The starting design was a 114-residue nanobody, modelled with its CDR2 lying against a strand and neighbouring loops of the target, a glyoxalase. CDR1 and CDR3 made further contacts, as did parts of the framework.

Target sequence: MDIKLELVAVPVTDVDRAKAFYERVGFHADHDVTVSEEIRFVQLTPPGSACSIALGKGLTRMAPGSLDNMQVVVEDIEEAHADLRARGIEVTEIMDMPWGSFVYFSDPDGNGWAVQQTKPRTAR

Starting nanobody: QVQLVESGGGLVQAEGSLRLSCLVSGDISGVYSMGWYRQAPGKQREFVARIYPDGLAVYADSVRGRFTISKDNSKKTLYLQMGSLQPEDTAVYYCRLNSLFGYWGQGTQVTVSS

In silico complex, binder last:
């Protein structure tokens, strides 16, 4: 049985603000549908990813900003770090761990993200 | 084991200030950020502020410009300096360490009277 993670809800207070933030990070808004006054669904996909995130009204009962450490991988953390900064995203400096190199950022509601390069970025 | 002990809460008049402290004990290897959350009566717990190891601080819009998060690594203590307090800041404030397993403190009550 092949199972793929397809969609993860990200709890936010202001759907338009969150959509704009994730678009600025570089995610593509695949869908933005208002079903009713109580229900709105926005799907955004990171570049090159099969998994997407969902923002919206009536989508989840998780508290806004309650996700921490949503993780994505990149080929080159130095290029990713520079690109995110150029887009105006407040990101940490690059942090090297034995299992990879990381930068972190948060969305406007405090949902946390990690960007990881799994291969060593520098010779020691 | 990791333990978090908040202190510094209390009753304060509107426009007043408080400083919350969170004393951290135990092994914090793998912690990638520390932060404060709050929960008002009848509301969901909400993010207040987060600080990363390199000093980058992130704030909820409702507190930006009024609150300052900081840490003292030598004392293993996380701080939240709260200024220009308003009645809507009334809540139980929780310290949190973010790692593979999140750790929460027991909370400290902050009450802002008008």
């Amino acid at each position: 049985m092949d199972i793929k993670l397809e969609l993860v809800a990200v709890p936010v207070t202001d759907v338009d603000r969150a959509k704009a933030f994730y678009e600025r990070v570089g995610f593509h808004a695949d869908h933005d549908v208002t079903v009713s006054e109580e229900i709105r669904f926005v799907q955004l996909t990171p570049p090159g990813s099969a998994c997407s995130i969902a923002l919206g009204k009536g989508l989840t009962r998780m508290a806004p900003g309650s996700l921490d450490n949503m993780q994505v991988v990149v080929e080159d953390i130095e290029e990713a770090h520079a690109d995110l900064r150029a887009r105006g995203i407040e990101v940490t400096e690059i942090m090297d761990m034995p299992w990879g190199s990381f930068v972190y950022f948060s969305d406007p509601d405090g949902n946390g993200w990690a960007v990881q390069q799994t291969k060593p970025r520098t010779a020691r | 084991q990791v333990q978090l002990v908040e202190s510094g809460g209390g009753l304060v008049q509107a426009e007043g200030s408080l400083r919350l402290s969170c004393l951290v004990s135990g092994d914090i290897s793998g912690v990638y950020s520390m932060g404060w959350y709050r929960q008002a009566p009848g509301k969901q717990r909400e993010f207040v502020a987060r600080i990363y190891p390199d000093g980058l601080a992130v704030y909820a819009d409702s507190v930006r410009g009024r609150f300052t998060i900081s840490k003292d690594n030598s004392k293993k203590t996380l701080y939240l300096q709260m200024g220009s307090l308003q009645p809507e800041d009334t809540a139980v404030y929780y310290c949190r360490l973010n790692s593979l397993f999140g750790y929460w403190g027991q909370g400290t009550q902050v009450t802002v009277s008008s």

Residues are numbered sequentially along each chain, not by an antibody scheme. All structures and effects here came from structure prediction rather than measurement, and real binding may differ.

At the centre, the binder's R50 and Y52 both hydrogen-bonded to target S106. Its R96 and D61 formed salt bridges with target D68 and R17, respectively, while framework Q44 reached target R61 and A63, and F47 rested on target G110. This design was the initial reference, and each variant was built from the best design so far.

The first variant carried D54→T in CDR2, where the aspartate had touched target T92 and hydrogen-bonded to the E93 backbone. The interface was predicted to be less stable. The model could not place the variant reliably, but threonine's shorter, branched side chain may suit that backbone contact poorly.

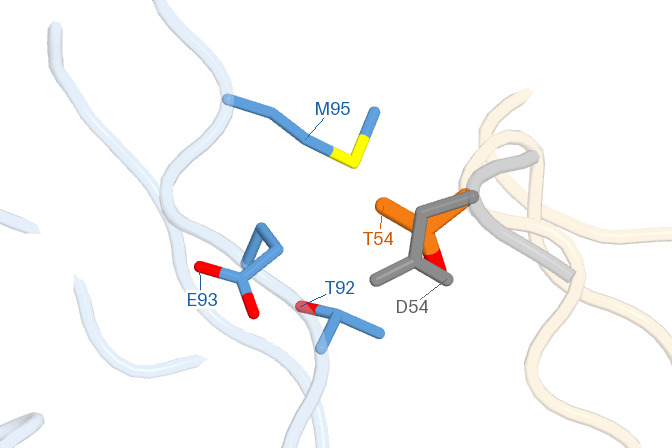
D54→T near target T92, E93 and M95, with the old side chain in gray, the new one in orange and target residues in blue. These views use one predicted model apiece and draw its polar contacts as dashes; the text goes by what most predictions agree on, which may be fewer bonds.

V58→N replaced a CDR2 valine that had leaned on target S106. In this binder, the mutation reduced predicted binding. The docking became uncertain; a polar amide may be costly to bury where a hydrocarbon had sat.

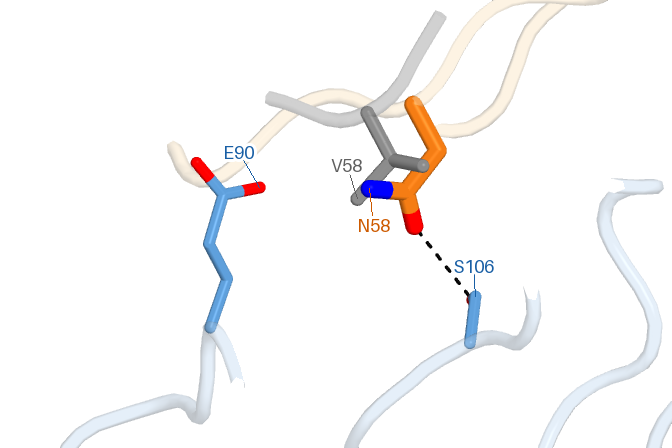
V58→N with target E90 and S106.

D54→T returned alongside R96→K and N98→Y, altering the contact with target T92 and E93 and both CDR3 residues that had met target D68. The trio was expected to make the binder less potent than the reference. No dependable complex emerged, and since D54→T had already done this alone, little could be learned about the other two.

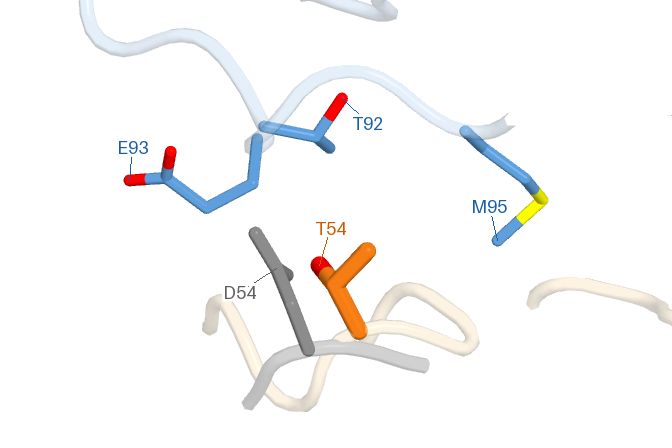
D54→T beside target T92, E93 and M95.

Next came Y52→E, D54→S and N98→Q. The tyrosine had lain across target T92 and Y104 while bonding to S106; the others had met target T92, E93 and D68. The modelled interface was less stable, and its geometry unresolved. Putting a carboxylate in place of a central ring seems unfavorable, although no mutation was isolated.

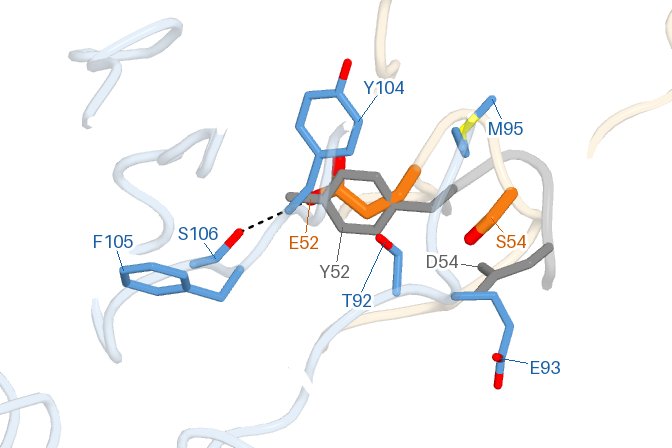
Y52→E and D54→S with target T92, E93, M95, Y104, F105 and S106.

Y32→S, R50→A and N98→L changed a residue in each CDR. Y32 had touched target N69 and Y104, R50 had bonded to target S106 and the G110 backbone, and N98 had met target D68. Together they lowered predicted binding. No trustworthy placement was found, perhaps because a ring and a long hydrogen-bond donor disappeared at once.

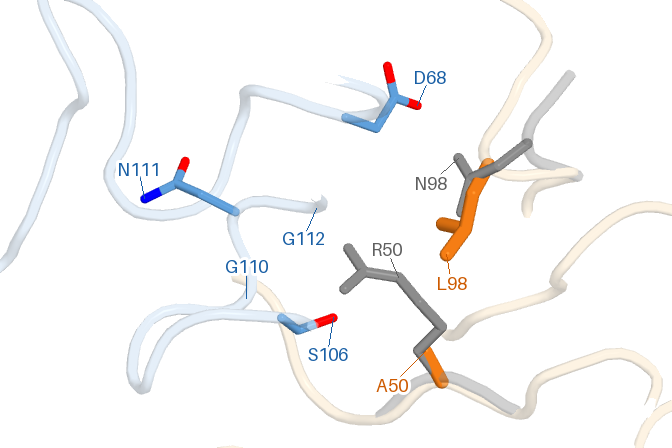
R50→A and N98→L laid onto the earlier design's pose, with target D68, S106, G110, N111 and G112.

G30→Y and V31→A altered two CDR1 residues that had made no consistent contact. The pair was predicted to make the binder more potent, and this variant became the reference. Y30 now lay against target M97, P98 and W99, while A31 still made no steady contact. Elsewhere, binder N98 left target D68, and binder D54 came close to the like-charged target E93. Covering a hydrophobic loop with a ring is the likely benefit, though the mutations were not separated.

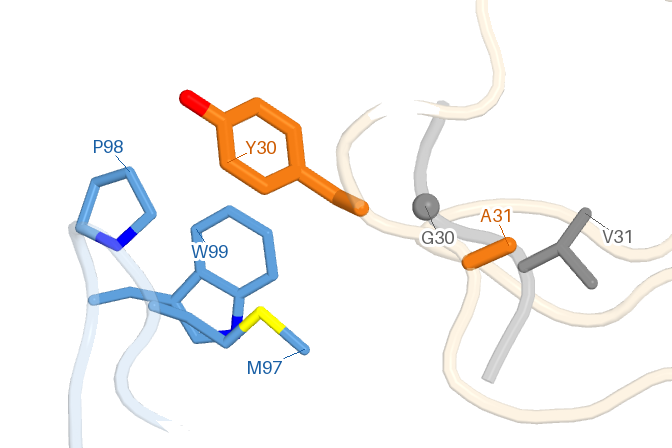
G30→Y and V31→A near target M97, P98 and W99.

Y52→W and Y59→K changed the central tyrosine over target T92, Y104 and S106, and another that had only grazed target P108. The interface was predicted to be much less stable. The model no longer settled on an arrangement. An indole may be too bulky at position 52, but the lysine could also have contributed.

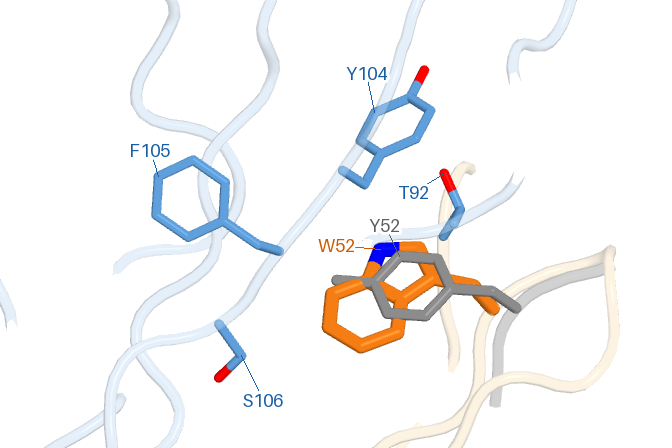
Y52→W with target T92, Y104, F105 and S106.

Y30→F removed only the hydroxyl from the ring lying on target M97, P98 and W99. This sharply reduced computed binding, and the complex could not be modelled with confidence. The contacts did not explain it, as no hydrogen bond had been assigned to that hydroxyl.

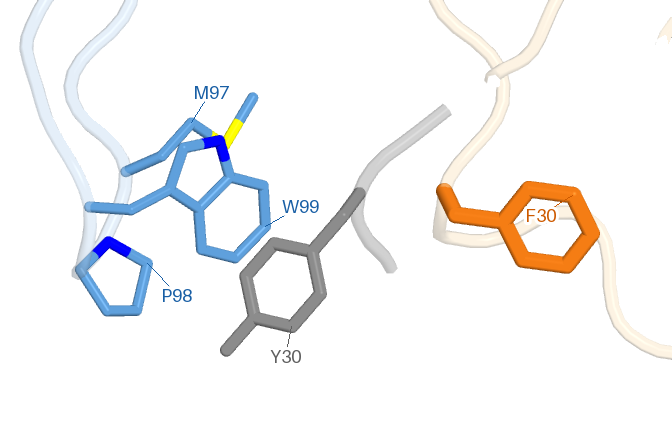
Y30→F with target M97, P98 and W99.

V58→F enlarged the side chain resting on target S106. The variant was expected to be about as potent as the reference and was not retained. The ring reached target F105 as well as S106, but binder Y52 lost its bond to S106, and binder D54 drew away from the charge of target E93. Gains and losses may have cancelled; taken with V58→N, this suggested that nonpolar character mattered more here than size.

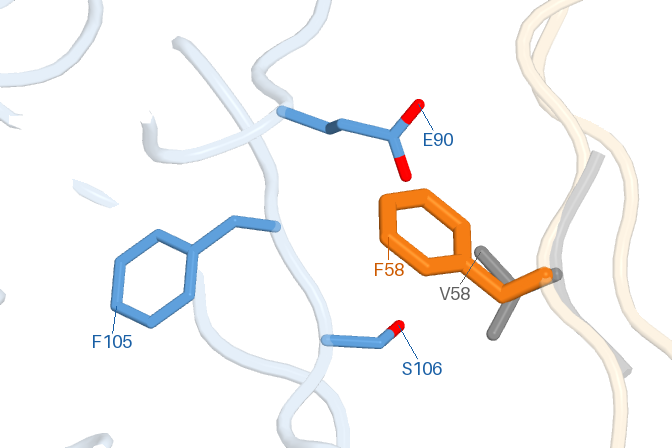
V58→F with target E90, F105 and S106.

L56→M, R96→K and G102→T followed. L56 had touched target E90 and V91, R96 had paired with target D68, and G102 had made no lasting contact. The modelled interface was more stable, and all three were carried into the new reference. M56 extended to target T92, K96 kept the salt bridge, and T102 made no steady contact. Binder N98 gained a hydrogen bond to target D68, binder D61 moved away from the like-charged target D109, and binder Y30 let go of target M97. Methionine's flexible reach and better polar pairing may both have helped, but credit could not be divided.

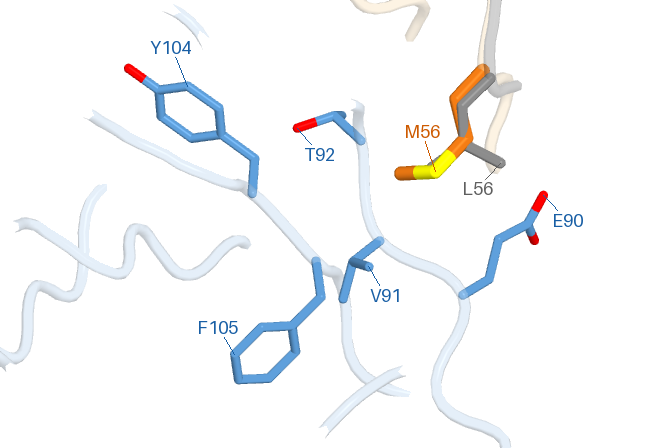
L56→M with target E90, V91, T92, Y104 and F105.

N98→Y was then made alone, replacing the CDR3 amide bonded to target D68. It greatly weakened predicted binding. The tyrosine touched D68 without hydrogen-bonding, and new contacts from binder T102 to target D68 and binder F47 to target D109 did not compensate. A compact polar group probably suits this carboxylate better than a large ring.

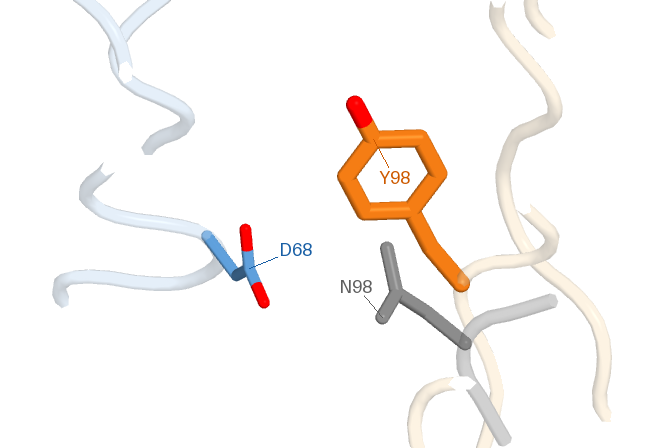
N98→Y beside target D68.

Y32→L, R50→I and N98→G replaced residues that had hydrogen-bonded to target N69, to S106 and G110, and to D68, respectively; Y32 had also touched target Y104. The binder was expected to be far less potent. Its position became uncertain, plausibly because none of the new side chains could hydrogen-bond, though their separate costs were unknown.

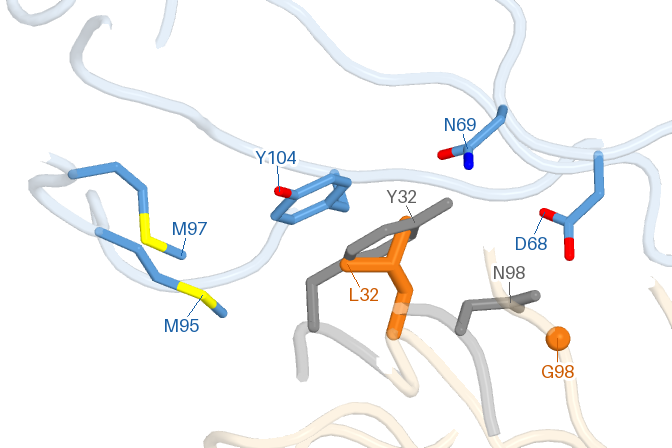
Y32→L and N98→G with target D68, N69, M95, M97 and Y104.

R50→Y and M56→R changed the arginine bonded to target S106 and G110, and the methionine lying along target E90, V91 and T92. The predicted interface was much less stable, with no reliable docking. Tyrosine may not reproduce arginine's reach and bonding, or the new charge may have disturbed the packing at position 56.

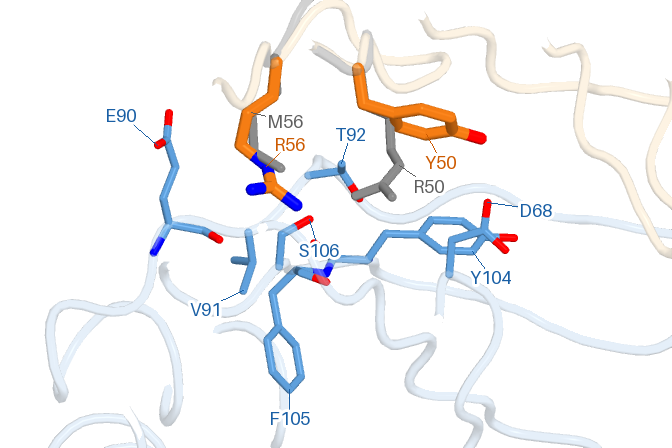
R50→Y and M56→R laid onto the earlier design's pose, with target D68, E90, V91, T92, Y104, F105 and S106.

Y52→F took the hydroxyl from the tyrosine that touched target T92 and Y104 and bonded to S106. Computed binding fell steeply. The ring kept its packing but lost the bond; binder N98 also lost its bond to target D68, while binder F47 reached target D109. The hydroxyl appeared important, although the V58→F variant had lost the same S106 bond without a net penalty, so that bond may not be the whole explanation.

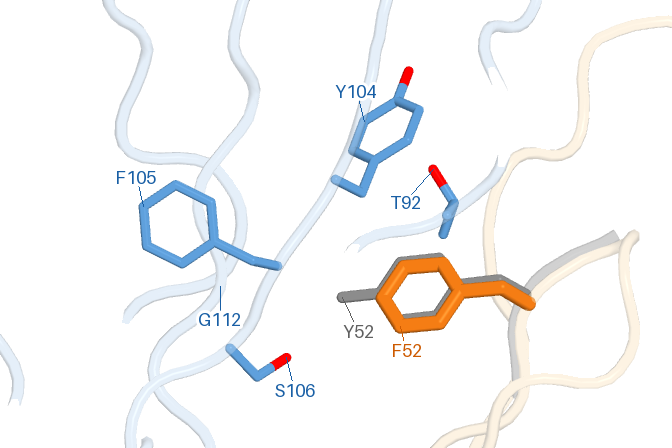
Y52→F with target T92, Y104, F105, S106 and G112.

P53→F replaced a CDR2 proline that had touched only target M95. This was predicted to make the binder far more potent, and the variant became the reference. The phenyl ring contacted target T92, E93, M95 and Y104, and binder Y32 gained target M97. The ring probably filled a partly hydrophobic hollow that proline had left largely empty.

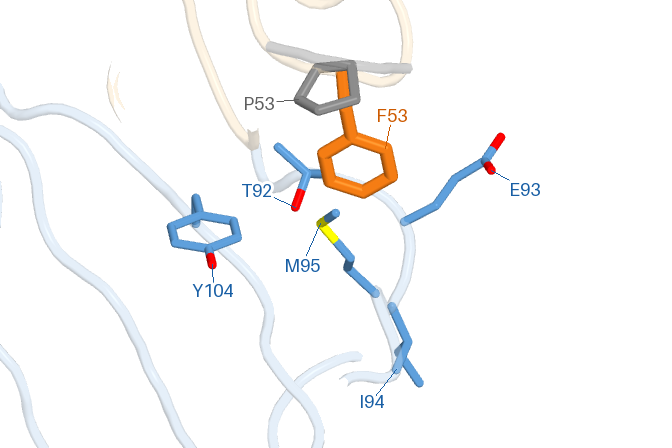
P53→F with target T92, E93, I94, M95 and Y104.

Y32→L was then paired with D54→Y. Y32 had bonded to target N69 and touched M97 and Y104; D54 had touched target T92 and E93 and bonded to the E93 backbone, despite the nearby like charge. The interface was expected to be far less stable. The model gave no convincing complex, and the loss of either polar contact might have been responsible.

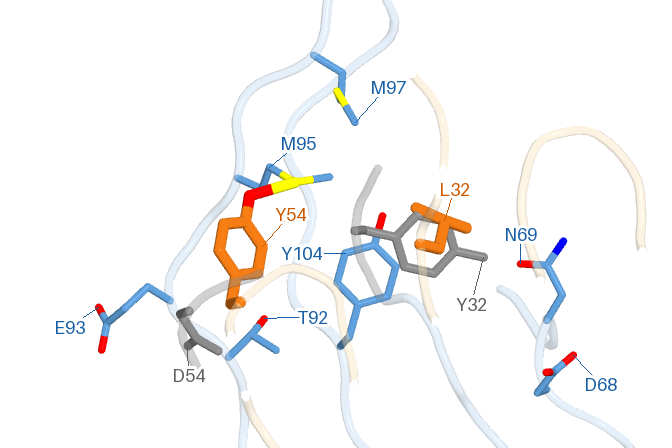
Y32→L and D54→Y with target D68, N69, T92, E93, M95, M97 and Y104.

Y32→V, M56→H and K96→N altered the tyrosine on target N69, M97 and Y104, the methionine along target E90 to T92, and the lysine paired with target D68. They strongly reduced modelled binding. V32 retained only Y104, H56 hydrogen-bonded to E90 but left V91 and T92, and N96 made no steady contact. Binder D54 no longer sat near the charge of target E93, but the combined loss of packing and the salt bridge probably outweighed that relief.

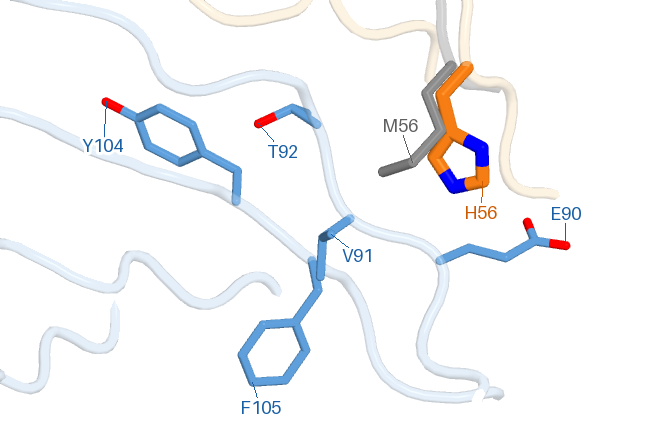
M56→H with target E90, V91, T92, Y104 and F105.

D54→L put a similarly sized hydrocarbon in place of the aspartate that touched target T92 and bonded to the backbone of the like-charged E93. The variant was predicted to be much less potent. Leucine touched only E93, with no hydrogen bond, and binder F53 lost target T92 and Y104. In CDR1, Y30 gained target M97 while Y32 shifted from M97 to M95. Aspartate may help hold CDR2 in position, a role apparently worth more than its electrostatic cost.

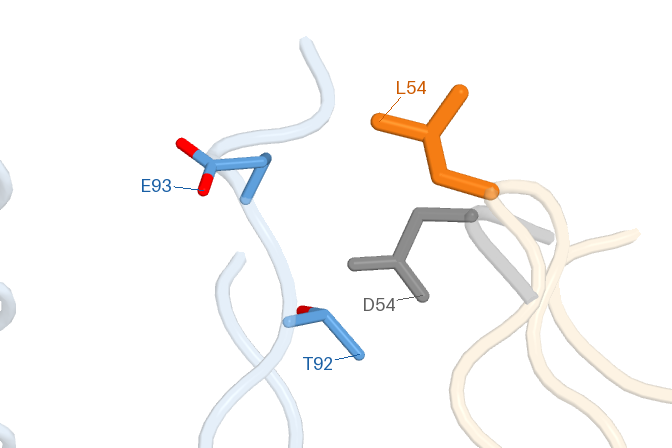
D54→L with target T92 and E93.

The best design overall was therefore the P53→F variant, which also carried G30→Y, V31→A, L56→M, R96→K and G102→T. It was predicted to bind far better than the start, with a confidently modelled interface. In that model, binder R50 also formed a salt bridge with target D68, binder Y52 bonded to the target F105 backbone, and binder L100 touched target W99.

Final nanobody: QVQLVESGGGLVQAEGSLRLSCLVSGDISYAYSMGWYRQAPGKQREFVARIYFDGMAVYADSVRGRFTISKDNSKKTLYLQMGSLQPEDTAVYYCKLNSLFTYWGQGTQVTVSS

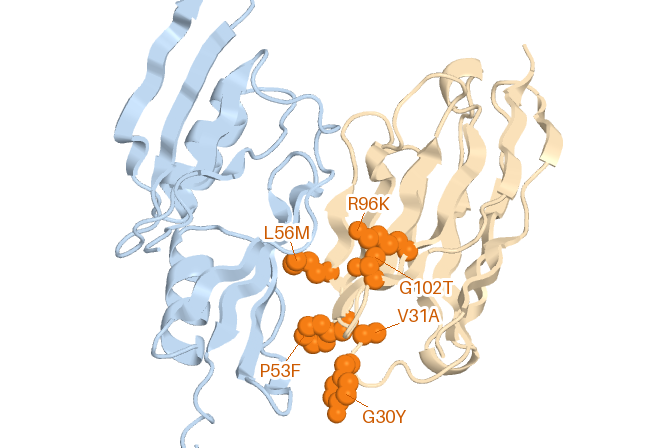
The whole final complex, with the target pale blue, the binder pale orange and side chains that differ from the start as orange spheres.

For this target, the predictions favored aromatic coverage of its hydrophobic patches, held in place by specific polar contacts. On the binder, that meant phenylalanine at 53 against target M95 and Y104, and tyrosines at 30 by target P98 and W99, at 52 by target Y104 and S106, and at 32 by target N69. Around target D68, they favored a positive charge at 96, asparagine at 98 and arginine at 50, which also bonded to target S106 and G110. Aspartate was preferred at 54, and nonpolar side chains at 56 and 58. The evidence for 32, 50, 56 and 96 came only from combined mutations, and the framework contacts went untested.

The predictions argued against removing the hydroxyl at 30 or 52, placing asparagine at 58 or tyrosine at 98, and replacing D54 merely to relieve a charge clash. They favored adding bulk where the binder had left target surface uncovered, while keeping its central hydrogen-bonding residues.